Redesigning a minibinder against an ABM domain-containing protein

Our target was an ABM domain-containing protein, with this sequence: MAIAAMWEARTEPGDGSALAAWVHEAALPTVVDAPGLERIEVFAAPDGPDGDRVVVIALWTGPPVALPEPPTALVARPPHTWNFERLSVGP

The minibinder started out as: MKEFVEKMESLFEQLRSYARQGDKEKAKQTLKEMKAELQKNFTQNGYLILVVSNSMVLRDLVFEDEDDMELIEAYIDESLKYLEALAAQ

Backbone model:
Amino acid sequence: MAIAAMWEARTEPGDGSALAAWVHEAALPTVVDAPGLERIEVFAAPDGPDGDRVVVIALWTGPPVALPEPPTALVARPPHTWNFERLSVGP
Amino acid sequence: MKEFVEKMESLFEQLRSYARQGDKEKAKQTLKEMKAELQKNFTQNGYLILVVSNSMVLRDLVFEDEDDMELIEAYIDESLKYLEALAAQ
């Protein structure tokens, strides 16, 4: 059974690419070799109600490893995380 | 999927109503129910991901600052739009 760890953070409008670059260049390297990580994906969504957003979804076979805190200049609010148990299986 | 979308739409409207009334306890309970429904139905569909992301923000707005009703309404409206798009797939 896998745990899906969803991380999201918001930026000022137009700054989403900078946050995504930080995620790719600084945050992901801290977790890519962690035991239990099966899959990690990064999504970007511009033009939200109060800015751009970046979402990271990681699948873990055990306890998730947290991403590091982003630089405060890159985010409009502290990042959020939710963990989900995967209740169904499929290809 | 249709049952899930209808339930989530109902929960978002319930949240709007309680937030407008200033009923923090009922708004918080509604957010708890929303999380449970999202957890039961989570997939990596892009519209559902955005609904989950918006629900995280709505929890913070309700728990910390009720003066931001305009933003609460905006996130609810955006989430309903995404749910409609999810149902149309």

Every structure and every change in binding that I describe was predicted by computation, not measured.

The first variant made two replacements in the binder, Q39→N in helix 2 and V57→Y in helix 3. Q39 had rested against the target's F84, while V57 had only grazed its E8, R10, R77 and H80. If I had to sum up the prediction in a word, it'd be better, and this became the working design. N39 hydrogen-bonded to the target's W82. Y57 leaned on all four residues the valine had grazed, hydrogen-bonding to E8 and the backbone of R10. Tyrosine's reach plausibly helped, though the two replacements weren't separated.

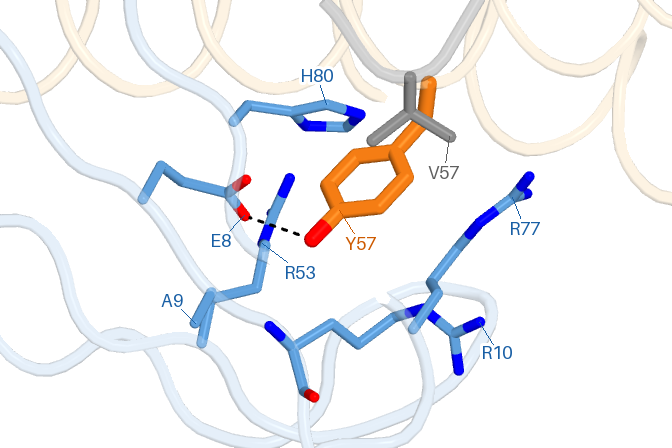
V57→Y near the target's E8, R10, R77 and H80, with the old side chain gray, the new one orange and target residues blue. The close-ups each come from a single predicted structure, whose polar contacts are dashed; the text follows the consensus of the predictions, so the two can differ.

Next came K35→V in helix 2 and Q44→H in the following loop. K35 had lain against the target's W82, and Q44 had touched its I57 and L59 and hydrogen-bonded to its R39. We logged predicted affinity as greatly worsened, and kept neither. The model couldn't place this binder reliably, so I can only suspect that those contacts suffered.

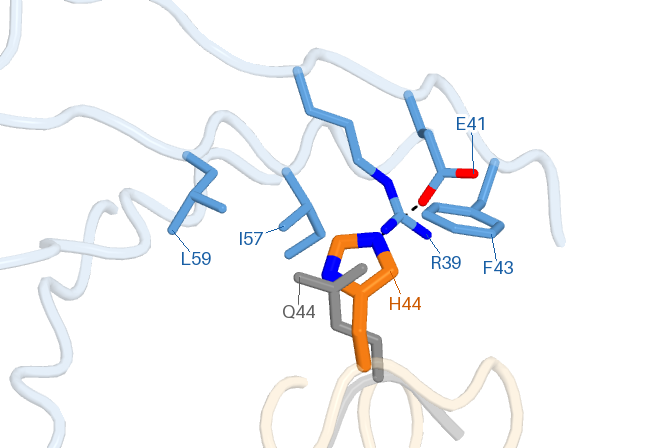
Q44→H beside the target's R39, I57 and L59.

Then we had E64→I in helix 3 and L71→E in helix 4. E64 had formed a salt bridge with the target's R77, and L71 had covered its P49 and D50. Checked in silico, the pair looked like a downgrade and was dropped. No trustworthy arrangement emerged, though a glutamate beside the target's D50 might be repelled.

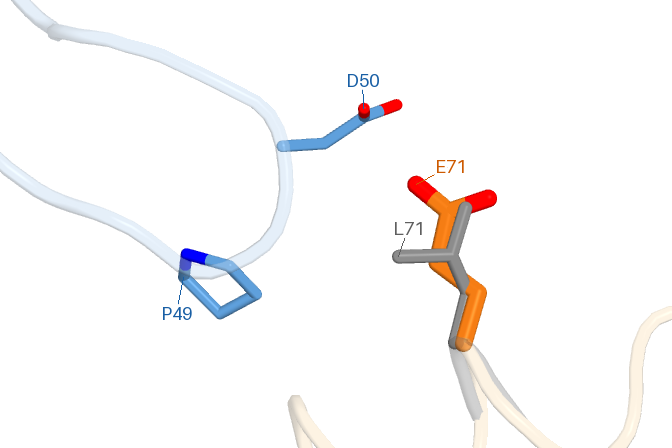
L71→E, overlaid on the earlier design's pose, by the target's P49 and D50.

Q44→Y replaced the loop glutamine that met the target's R39, I57 and L59. The prediction classified it as roughly affinity-neutral, so the working design stood. The tyrosine lay against the target's R39, E41 and I57 and hydrogen-bonded to E41, perhaps trading one set of contacts for a comparable one.

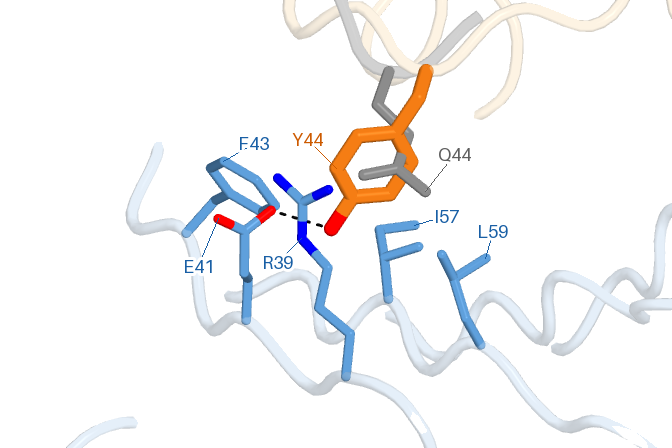
Q44→Y among the target's R39, E41 and I57.

F42→L, in the same loop, came with Y75→R in helix 4. F42 had touched the target's F84, and Y75 its P49. In this variant, predicted binding was weaker than in the working design, and both were discarded. The binder's placement was uncertain, so blaming the loss of aromatic surface is only a guess.

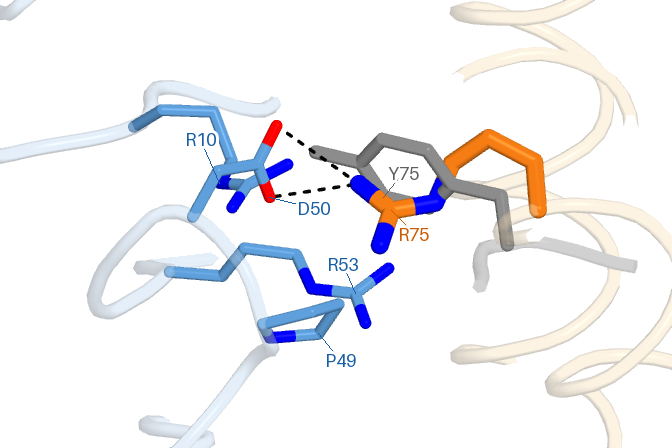
Y75→R near the target's R10, P49, D50 and R53.

Y75→W changed only that tyrosine over the target's P49. Our calculations indicated that it favored complex formation, and it was carried forward. The tryptophan touched both P49 and R53 of the target, and the binder's Y57 also reached R53, although its E64 lost the salt bridge. The broader ring probably covered this patch more fully.

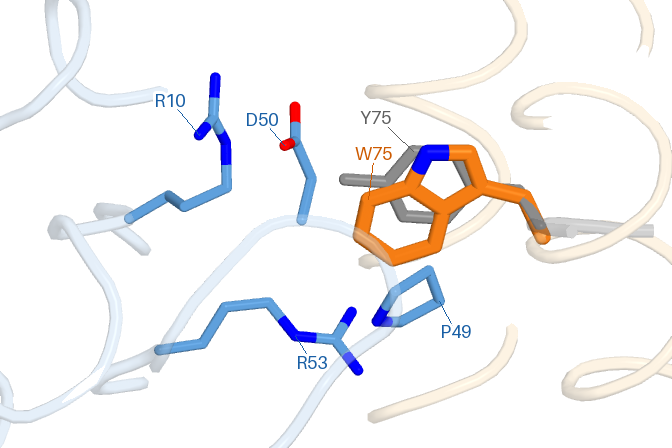
Y75→W beside the target's P49 and R53.

Q44→Y then returned, alongside L48→F in helix 3. Q44 had been resting on the target's I57 and L59, while L48 had no consistent partner. In a word, the prediction was better, and both joined the working design. Y44 spread across the target's R39, F43, I57 and L59 and hydrogen-bonded to its E41, while F48 met its F84. Since Q44→Y had been neutral alone, I suspect the new aromatic pairing mattered, but L48→F was never tried by itself.

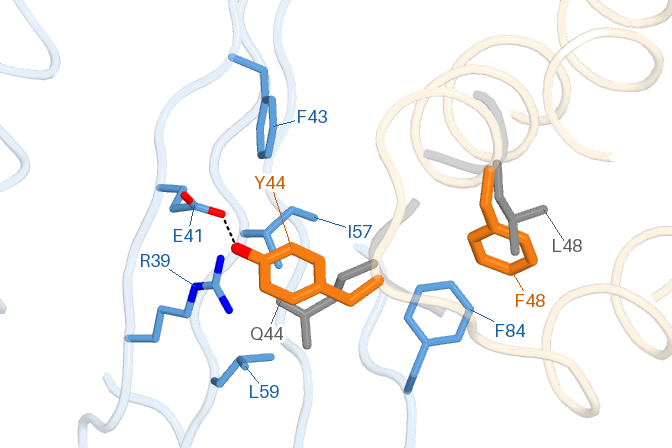
Q44→Y and L48→F with the target's R39, E41, F43, I57, L59 and F84.

L50→M altered a helix 3 leucine that just brushed the target's A45 and R53. Predicted affinity was logged as improved, and the methionine stayed. It settled against A45, probably because a longer, flexible side chain could close the gap to so small a residue.

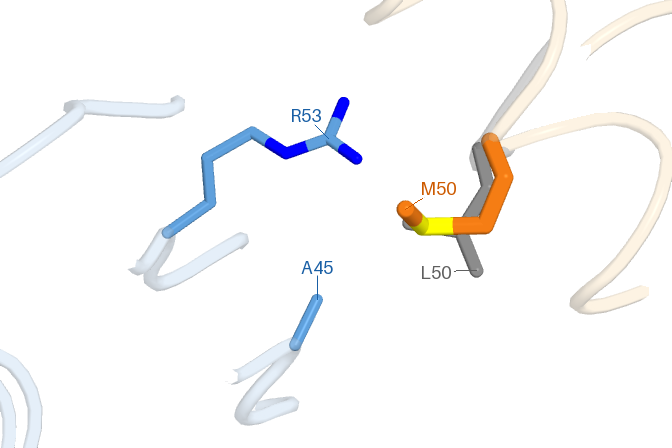
L50→M near the target's A45 and R53.

L38→W enlarged a helix 2 residue that sat against the target's W82. In silico, it looked like a major downgrade, so leucine remained. The tryptophan reached the target's F84 as well, but the binder's V52 lost contact with W82, and its M56 with the target's M6 and E8. The bulky ring may have pried helix 3 away.

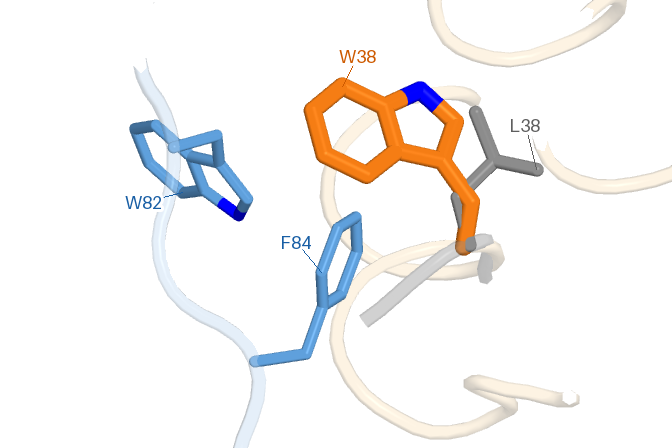
L38→W beside the target's W82 and F84.

W75→E put an acid where the helix 4 ring had covered the target's P49 and R53. It was classified as strongly affinity-reducing in the prediction, and set aside. The glutamate formed a salt bridge with the target's R10 but gave up both earlier contacts. Apparently the charge pair couldn't repay the lost packing.

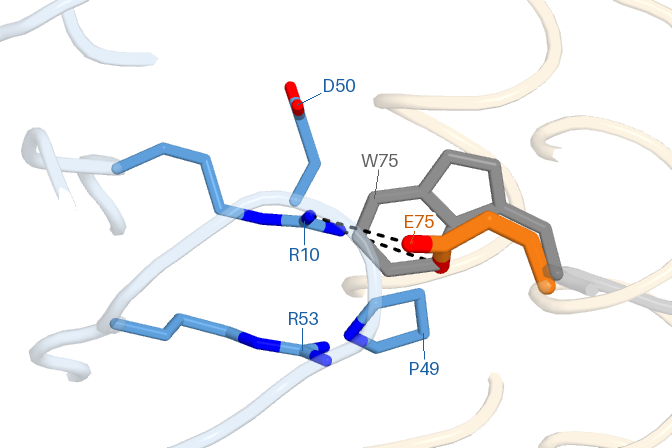
W75→E among the target's R10, P49 and R53.

N39→Q came with E73→D. N39 had touched and hydrogen-bonded to the target's W82, while E73, in helix 4, made no lasting contact. Here modelled binding was about as strong as in the working design, which stayed unchanged. Q39 kept those interactions and added a hydrogen bond to the backbone of the target's N83, and D73 stayed out of the interface. Either amide seemed adequate at position 39.

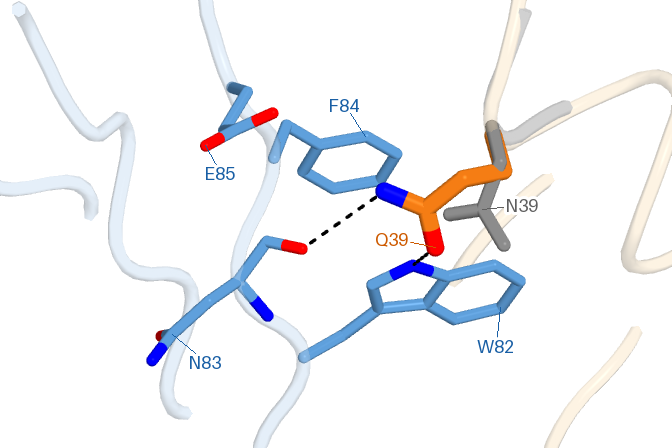
N39→Q by the target's W82 and N83.

Another variant combined F42→P in the loop with M56→F in helix 3. F42 had touched the target's A4 and F84, and M56 its M6, E8, H80 and W82. Our calculations indicated that the pair strongly disfavored complex formation, and neither was kept. P42 retained only F84, while F56 had the same neighbors as the methionine. That hardly explains so large a drop; proline may have distorted the loop, or the rigid ring may have fitted poorly.

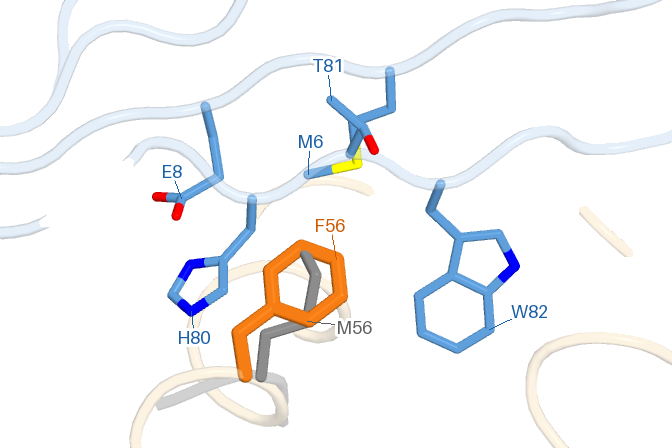
M56→F among the target's M6, E8, H80 and W82.

V52→F replaced a helix 3 valine nestled among the target's M6, W82 and F84. If I had to sum up this prediction, it'd be much worse, so valine stayed. The phenylalanine touched the same residues, but the binder's L38, F48 and M56 lost contact with W82, F84 and M6, respectively. Extra bulk probably wedged the surfaces apart.

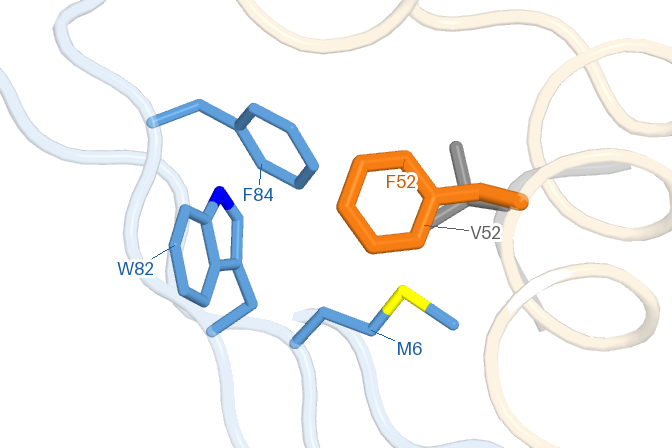
V52→F among the target's M6, W82 and F84.

E78→I changed a helix 4 glutamate that lay against the target's P49 and formed a salt bridge with its R53. We logged predicted affinity as sharply worsened, and retained the glutamate. Isoleucine still touched P49, which points to the missing charge pair as the likely cause.

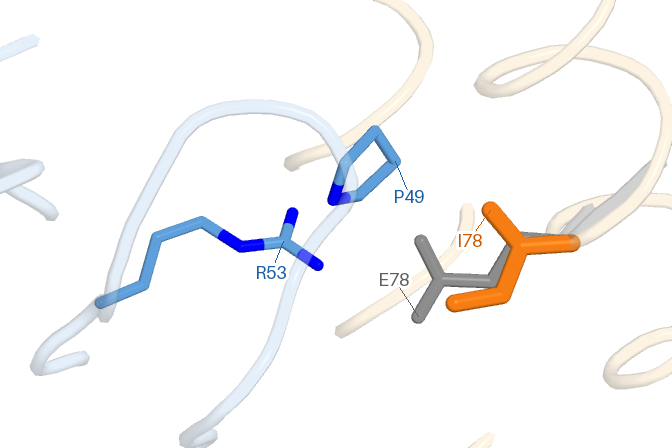
E78→I beside the target's P49 and R53.

N39→Q appeared again, now with E9→K in helix 1. N39 had been hydrogen-bonded against the target's W82, and E9 had no regular partner on the target. Checked in silico, this looked like a wash, and neither was adopted. Q39 again held W82 and reached the backbone of the target's N83, while K9 stayed uninvolved. The extra hydrogen bond apparently added little.

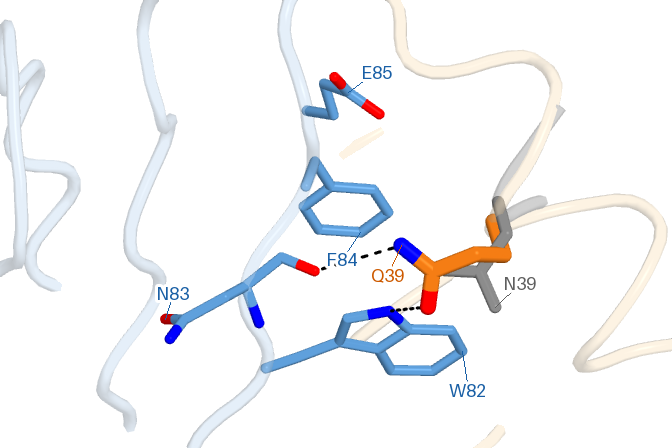
N39→Q near the target's W82, N83 and F84.

Y57→I was paired with K81→S in helix 4. Y57 had touched the target's E8, R10, R53 and H80, hydrogen-bonding to E8 and the R10 backbone, while K81 had no stable contact. The computed classification was strongly affinity-reducing, and the working design stood. I57 touched only R10 and R53, S81 gained nothing, and the binder's S53 lost its hydrogen bond to the target's E8. Losing the tyrosine's polar network seems the likelier cause, although serine could also have weakened helix 4.

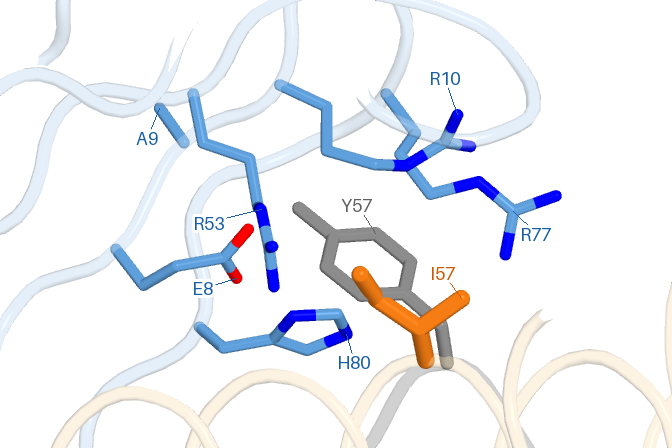
Y57→I among the target's E8, R10, R53 and H80.

The best design overall therefore carried Q39→N, Q44→Y, L48→F, L50→M, V57→Y and Y75→W. It was predicted to bind far better than the start, with a confidently modelled interface.

Its sequence was: MKEFVEKMESLFEQLRSYARQGDKEKAKQTLKEMKAELNKNFTYNGYFIMVVSNSMYLRDLVFEDEDDMELIEAWIDESLKYLEALAAQ

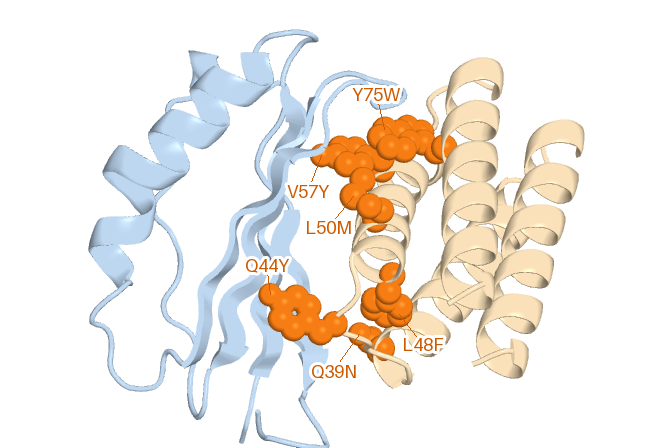
The final complex, with the target pale blue, the binder pale orange and side chains that differ from the start as orange spheres.

So what does this target want? The predictions favored a binder whose helix 3 fitted closely against the target's strands. That meant a small valine at 52, methionine at 56 beside it, a flexible methionine at 50, and a tyrosine at 57 that both packed and hydrogen-bonded. The binder's S53 and N54 supplied further hydrogen bonds, though they were never varied. Around the target's W82 and F84, the favored design had K35, L38, F42, F48 and either amide at 39, with Y44 across the neighboring strands. On helix 4, the predictions favored a broad aromatic at 75 and an acid at 78, both facing the target's P49 and R53.

They argued against large rings at binder positions 38 and 52, and against removing the ring at 75 or the charge at 78. More tentatively, since these changes came in pairs, they disfavored losing the aromatics at 42 and 57 or putting an acid at 71.